Side-chain recognition between a minibinder and a DUF7479 domain

A site built from both helix and strand poses a mixed chemical problem. A partner must fit against nonpolar side chains while compensating any polar groups that it takes away from water. The DUF7479 domain-containing protein from Thermodesulfobacteriota presented such a site to a helical minibinder of 64 residues. Nothing here was measured experimentally; all structures and binding effects were computational predictions.

Target sequence: MDHENSTPLEMEPDVRNLLEQRGIRVEDVRRTLSVTDKEHLFHTNKATGHRLAYVISPKVTYWVEYALEEGYYRIFNAYSHRMKILEGFNLPSKKEPQETDWFCARCLVPLALATVKLAYLDETFAVDLPSCPTCQRVLISEENAVVKMAMAERMLEDK

Starting binder sequence: MTRRYRRYLRRNRHLSRRFQRFALGLLTEDPGVDTEDAELYRLFLELFLNDEDFMEAVADEARQ

A model of the two together, with the target as the first chain:
């Protein structure tokens, strides 16, 4: 079908190496884009023009930064985290709004800080993250995923 | 205890004394601290995920 095999993926060698180090396969990237791109379930960065999409699966959430070019997806980055985003529980954040380059492509509005619930190993956390104020899709940055959440995940696993 | 972590706690006195004792005991591996206190452990990680200054202070302490 169209979403699994028809749109080629292109990535530079250093991006391929990064994904291998992170244990992210090309199939994981393709699956993420196949369920998000055509539905506009992605954020856009007005400074770079890059799209950022995610899909939640039972054990891992994958994030893909990409662009749609003529007949293919160009992949700039991918990362993942094991903490699960609990959808439908967002509350407006008490913190002051911050300027952001990120927009929700589906709702055509800037992301705004919201208190989002994350879950891992039977624990739930309330974390302030950029999110679409209309559809509530969240943005978890690469730094949050590979540094902050990874450390918290390890601490919970070692407990 | 690192100077960064001690400074952080002094600047953030709104954190409860019970939490402060737990966090210090966790980082110093104090056998007198109940590291299985699930509520305090959850609060520790929640603050870690939300506060970059706390996250950096904890990272310094963990590398000690």
């Amino acid at each position: 079908m169209d979403h699994e095999n028809s749109t080629p993926l292109e990535m530079e060698p250093d991006v391929r190496n990064l994904l291998e180090q992170r244990g992210i396969r090309v199939e994981d990237v393709r699956r993420t884009l196949s369920v998000t791109d055509k539905e506009h379930l992605f954020h856009t960065n007005k400074a770079t023009g890059h799209r950022l999409a995610y899909v939640i699966s039972p054990k891992v959430t994958y994030w893909v930064e990409y662009a749609l070019e003529e007949g293919y997806y160009r992949i700039f980055n991918a990362y993942s985290h094991r903490m699960k985003i609990l959808e439908g529980f967002n509350l407006p954040s008490k913190k002051e709004p911050q300027e952001t380059d990120w927009f929700c492509a589906r709702c055509l509005v800037p992301l705004a800080l919201a208190t989002v619930k994350l879950a891992y190993l039977d624990e739930t956390f309330a974390v302030d993250l950029p999110s679409c104020p209309t559809c509530q899709r969240v943005l978890i940055s690469e730094e949050n995923a590979v540094v902050k959440m990874a450390m918290a995940e390890r601490m919970l696993e070692d407990k | 205890m690192t100077r960064r972590y001690r400074r952080y706690l002094r600047r953030n006195r709104h954190l409860s004394r019970r939490f402060q004792r737990f966090a210090l005991g966790l980082l110093t591996e104090d056998p007198g601290v109940d590291t299985e206190d699930a509520e305090l452990y959850r609060l520790f990680l929640e603050l870690f995920l939300n506060d970059e200054d706390f996250m950096e202070a904890v990272a310094d302490e963990a590398r000690q």

Each design was made from, and compared with, the best one so far, called the baseline. All changes were in the binder, and residues numbered above 64 belong to the target.

The first design carried N50L. Asn50, in the binder's third helix, hydrogen-bonded to the backbone of target Ala126 and Asp128 and rested against Val127. With leucine in its place, predicted affinity fell sharply. No reliable bound arrangement emerged, probably because leucine, although similar in size, has no amide to pair with the strand's backbone.

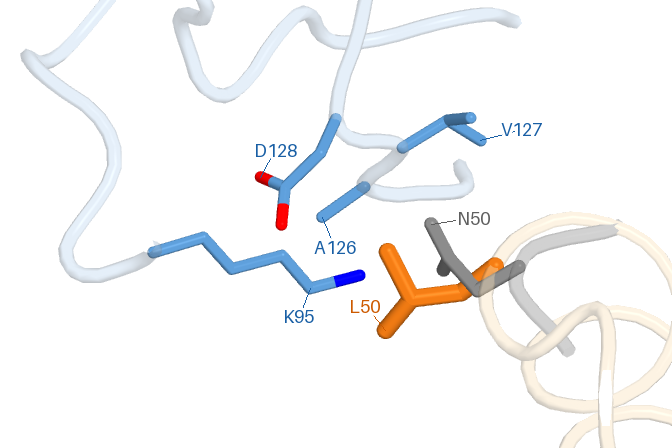
N50L near target Ala126, Val127 and Asp128, with the old side chain gray, the new one orange and target residues blue. The close-ups each come from a single predicted structure, whose polar contacts are dashed; the discussion ignores those that don't recur across predictions.

N50W replaced the same strand-bonding asparagine with tryptophan. The modelled interface was far worse than that of the baseline. The binder could not be placed with confidence. An indole can donate a hydrogen bond, but presumably could not reproduce the geometry of a compact amide that both donates and accepts.

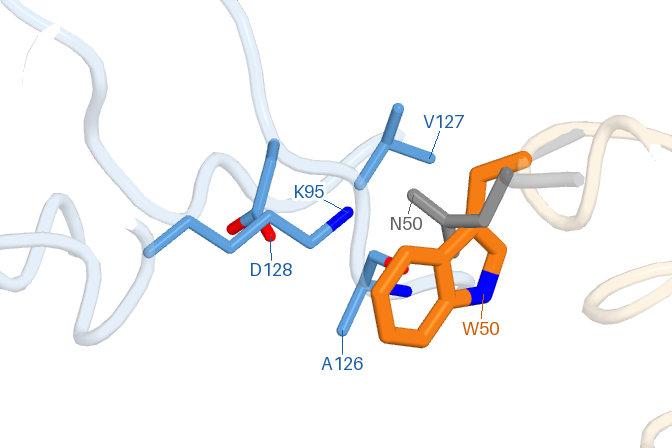
N50W beside target Lys95 and Ala126 to Asp128.

N50M offered the strand a flexible side chain in place of Asn50. The predicted grip on the target loosened, though less severely, and the pose was again uncertain. Flexibility apparently could not make up for the missing hydrogen bonds, and the starting binder remained the baseline.

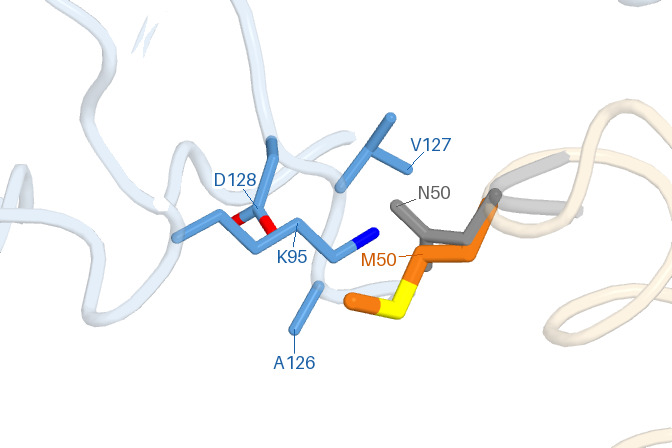
N50M with target Ala126, Val127 and Asp128.

M55F changed a methionine in the fourth helix that lay against target Lys148. It was predicted to strengthen the interaction greatly and became the baseline. Phe55 still met Lys148, while binder Leu26 gained contacts with target Leu156 and Lys159, and Leu27 with Met155. Tyr41 lost Lys159, and Leu45 lost Ala152. The rigid ring may have given the lysine's hydrocarbon stem a better surface and helped seat the second helix.

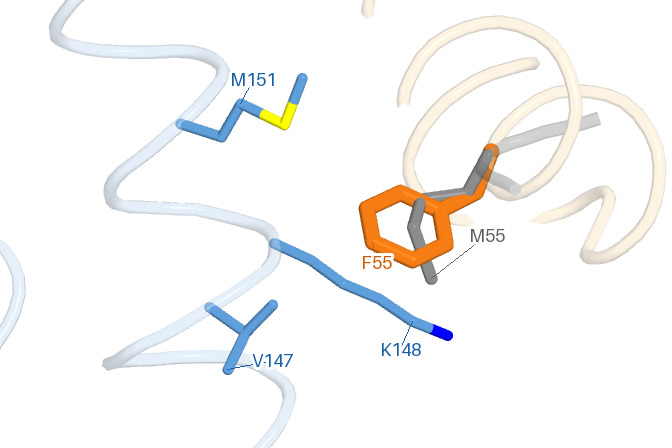
M55F with target Val147, Lys148 and Met151.

L49Y/F55W enlarged two residues. Leu49 sat among target Met83, Phe125, Val127, Lys148 and Met149, and Phe55 leaned on Lys148. Computed affinity was much lower than for the baseline, with no dependable pose. Crowding around position 49, where the target's strand and helix met, was a plausible cause, but the tryptophan could also have contributed.

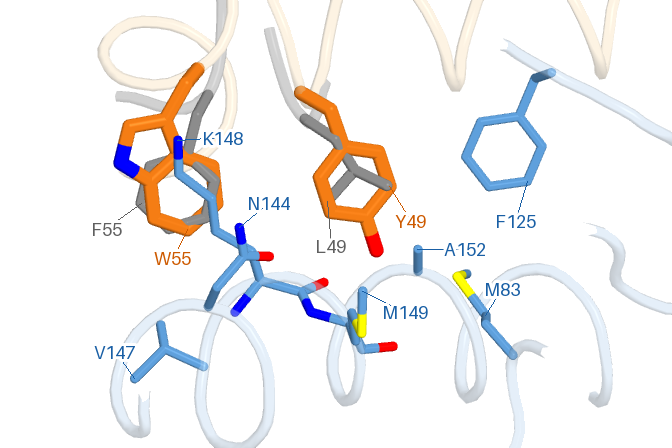
L49Y/F55W among target Met83, Phe125, Val147, Lys148 and Met149.

E46N shortened Glu46, a third-helix residue that lay against target Phe125 and Ala126 and hydrogen-bonded to the latter's backbone. When asparagine was put there, predicted affinity fell. Asn46 only grazed Ala126, suggesting that it was too short to make the bond. New contacts from binder Arg42 to target Thr124 and from Ala59 to Met151 did not compensate.

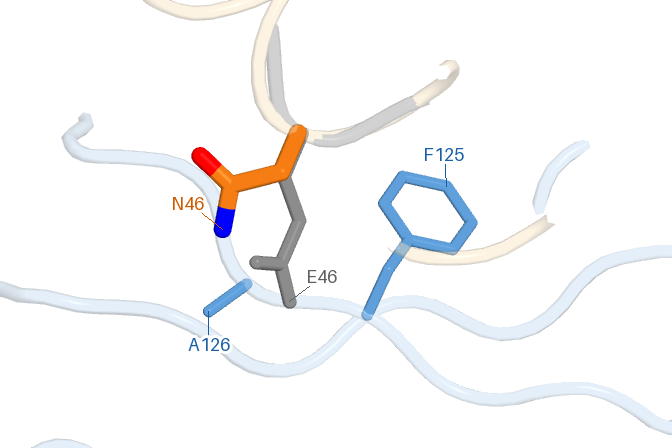
E46N beside target Phe125 and Ala126.

E46M/F55E replaced both the glutamate bonded to target Ala126 and the ring against Lys148. The computed interface was much poorer than the baseline's, and no trustworthy pose was found. Giving up a hydrogen-bond acceptor at the strand and a nonpolar face at the helix probably weakened both sides of the site.

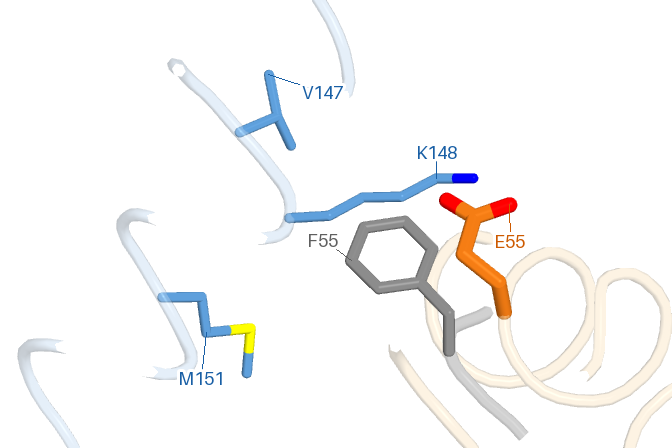
The F55E change with target Val147, Lys148 and Met151.

The binder was next altered by T35Q/E52Y. Thr35, in a loop, touched target Lys159, while Glu52, in the fourth helix, formed a salt bridge with Lys148 but lay near the like-charged Glu143. The modelled grip loosened greatly. Gln35 made no lasting contact, Tyr52 only brushed Glu143, and Leu26 and Leu27 lost their packing, although Tyr41 and Leu45 gained some. The salt bridge may have been worth more than relief from repulsion, but neither change was tested alone.

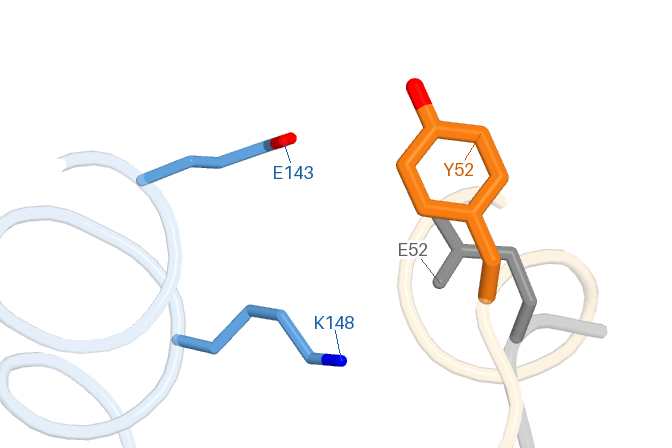
The E52Y change with target Glu143 and Lys148.

F48W enlarged a third-helix ring that rested on Lys148, Met151 and Ala152 of the target helix. Its predicted effect was to weaken the interaction. Trp48 added a hydrogen bond to the Lys148 backbone but left Ala152, while binder Leu27 lost Met155 and Leu49 lost Met83. The new bond apparently did not repay the disturbed packing.

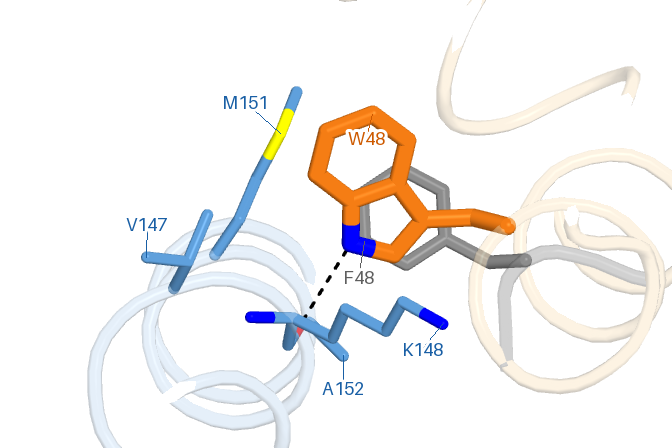
F48W against target Lys148, Met151 and Ala152.

E46M was then made alone, replacing the glutamate that met target Phe125 and bonded to Ala126. Expected affinity was lower than for the baseline. Met46 scarcely reached either residue, suggesting that length without an acceptor was insufficient. The loss was milder than with E46M/F55E, implying that F55E had done harm of its own.

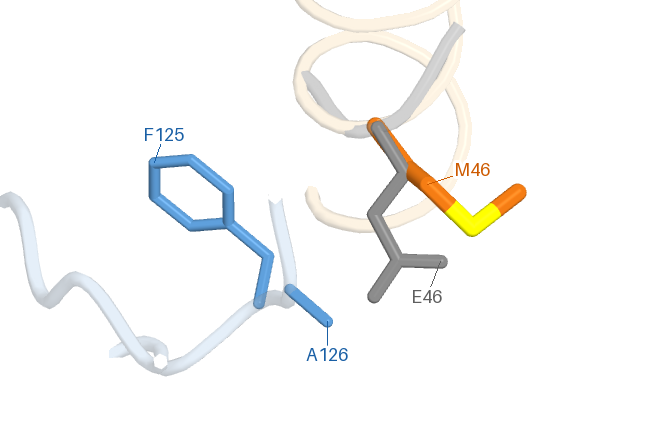
E46M beside target Phe125 and Ala126.

F48Y added a hydroxyl to the ring lying on target Lys148, Met151 and Ala152. With tyrosine in the binder, predicted affinity dropped. Like tryptophan, it lost Ala152, and Leu26 and Leu27 came away from the target as Tyr41 and Leu45 gained contacts. This patch seemed to suit a ring no larger or more polar than phenylalanine.

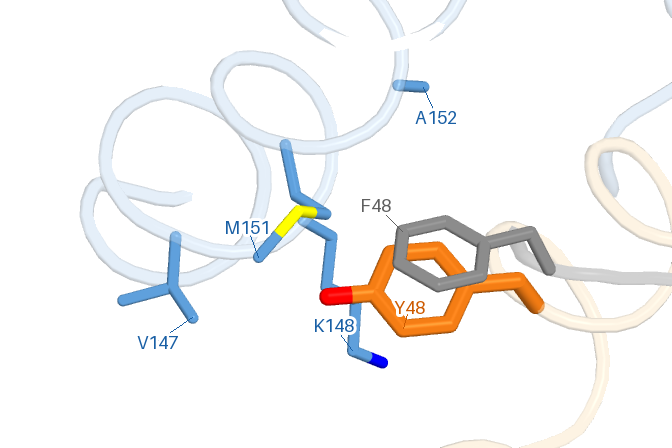
F48Y against target Lys148, Met151 and Ala152.

Y41V/V58L changed Tyr41, which touched target Glu123 and Leu156 from the third helix, and Val58, which skimmed Met151 and Met155 from the fourth. The modelled interface was better than the baseline's, and both changes were carried forward. Each new residue kept its predecessor's contacts, while binder Leu26 exchanged Lys159 for Met155. These contacts did not clearly explain the gain, and neither change could be credited alone.

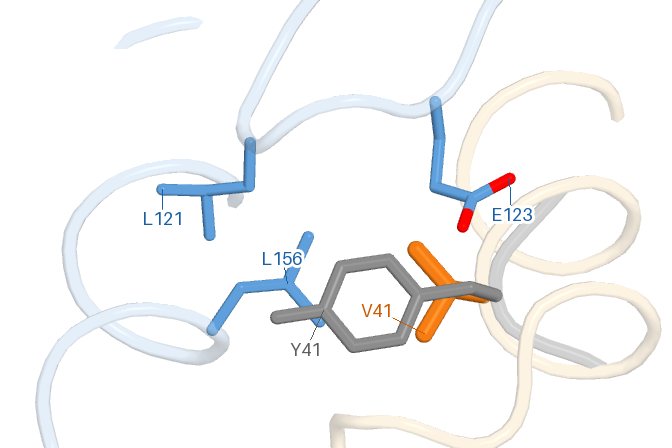
The Y41V change with target Leu121, Glu123 and Leu156.

L26I moved the branch point of a second-helix leucine that lay on target Met155 and Leu156. The predicted grip became far looser. The pose shifted, Ile26 retained only Met155, and Leu27 and Val41 lost their target contacts. Branching next to the backbone probably denied this residue the shape needed to reach both partners.

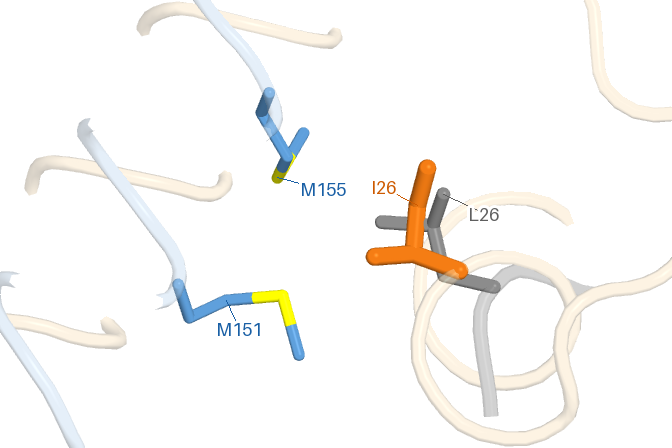
L26I near target Met151 and Met155, with the old binder laid onto the new pose.

L45A/E46D shortened two neighbours in the third helix. Leu45 bridged target Phe125 and Leu156, while Glu46 touched Phe125 and bonded to the Ala126 backbone. The pair was computed to weaken the interaction greatly. Both new residues still met Phe125, but Ala45 touched Ala152 instead of Leu156, and Asp46 lacked the hydrogen bond despite keeping the charge. Lost reach at either position could have been responsible.

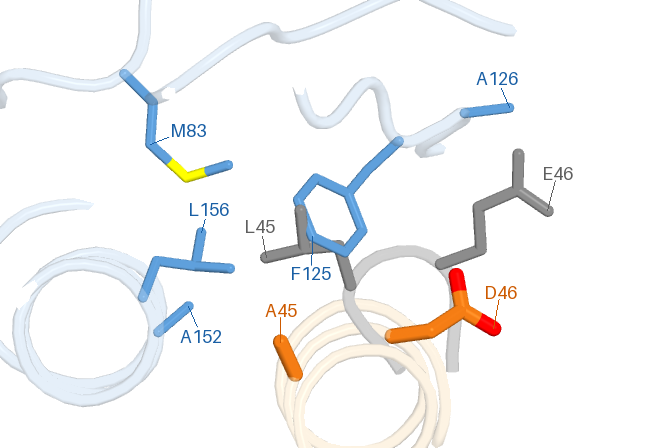
L45A/E46D with target Phe125, Ala126, Ala152 and Leu156.

A38P replaced an alanine early in the third helix that made only glancing contact with target Glu123. Predicted affinity was similar to that of the baseline, which was kept. Pro38 was equally peripheral, and was perhaps tolerated because the first turn of a helix does not need its backbone NH groups for helical hydrogen bonds.

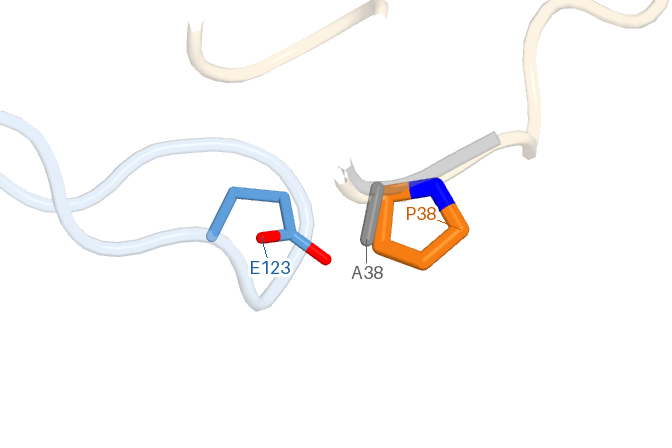
A38P near target Glu123.

L26A trimmed the leucine spanning target Met155 and Leu156. With alanine there, computed affinity fell steeply. Ala26 kept only Met155, and Leu27 and Val41 again lost their contacts, despite gains at binder Phe22, Leu45 and Phe55. As with isoleucine, the likely fault was a failure to span both residues of the target helix.

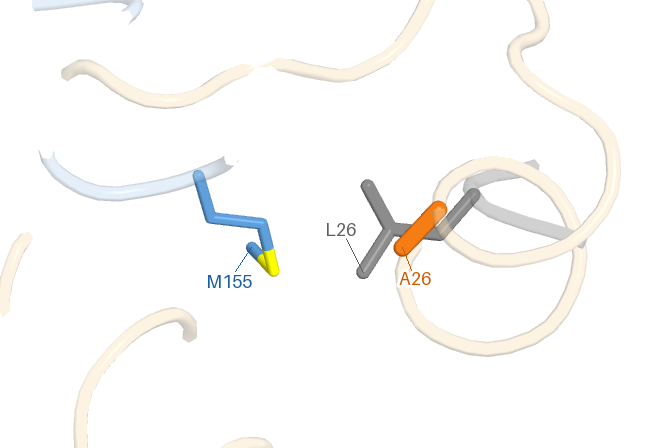
L26A near target Met155, with the old binder laid onto the new pose.

N50W/F55Y altered Phe55, against target Lys148, and Asn50, which held the strand from Ala126 to Asp128 and bonded to Lys95 through its own backbone. The predicted interface was far worse than the baseline's, and the binder's position was unresolved. N50W alone had behaved similarly, so little could be inferred about the tyrosine.

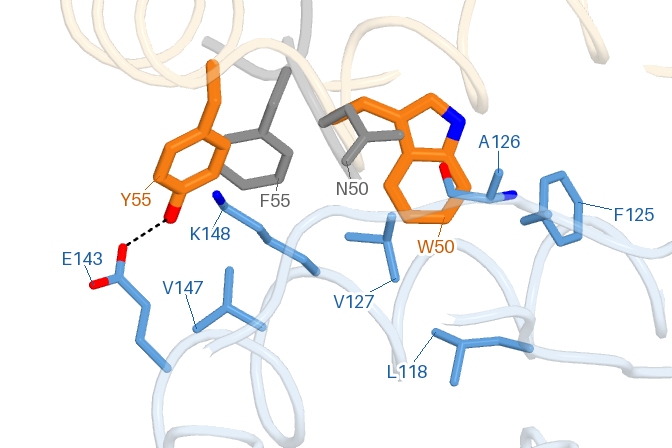
N50W/F55Y with target Phe125, Ala126, Val127, Val147 and Lys148.

L27A cut back a second-helix leucine that rested on target Met155. The modelled grip tightened, and the change was kept. Ala27 hardly touched Met155, but binder Phe44 gained Ala152, Phe48 gained Met155, and Phe55 gained Met151. Removing bulk may have let these rings settle closer to the target helix.

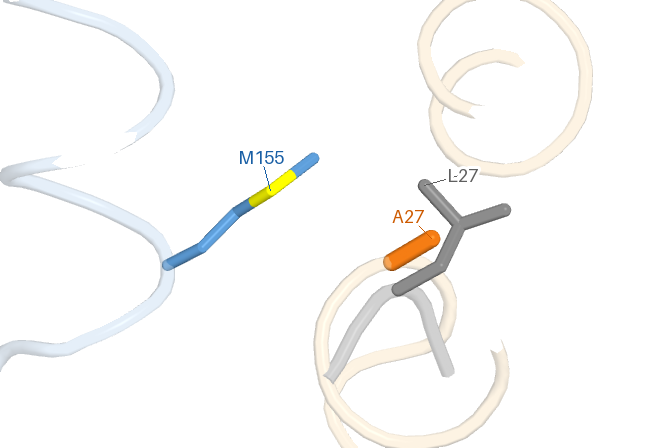
L27A beside target Met155.

The best design overall thus carried L27A/Y41V/M55F/V58L. It was predicted to bind far better than the starting binder, and its interface was modelled with confidence.

Final binder sequence: MTRRYRRYLRRNRHLSRRFQRFALGLATEDPGVDTEDAELVRLFLELFLNDEDFFEALADEARQ

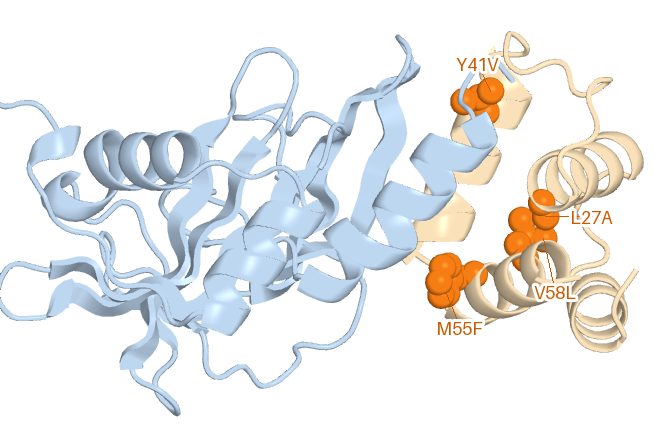
The final complex, with the target pale blue, the binder pale orange and side chains that differ from the start as orange spheres.

The predictions favored a binder that met the target's strand with precise polar groups and its helix with fitted nonpolar ones. At the strand, that meant Asn50 bonding to the backbone of Ala126 and Asp128, and Glu46 supplying both length and an acceptor for Ala126. Leu45 and Leu49 bridged strand and helix. Along the helix, the preferred arrangement placed Phe44, Phe48 and Phe55 over the stretch from Val147 to Met155, Leu26 across Met155 and Leu156, and Glu52 opposite Lys148. It also included a small residue at position 27, and Val41 with Leu58 as a pair. The predictions argued against nonpolar replacements at positions 46 and 50, shorter side chains at 46, larger or more polar rings at 48, and trimming or rebranching Leu26.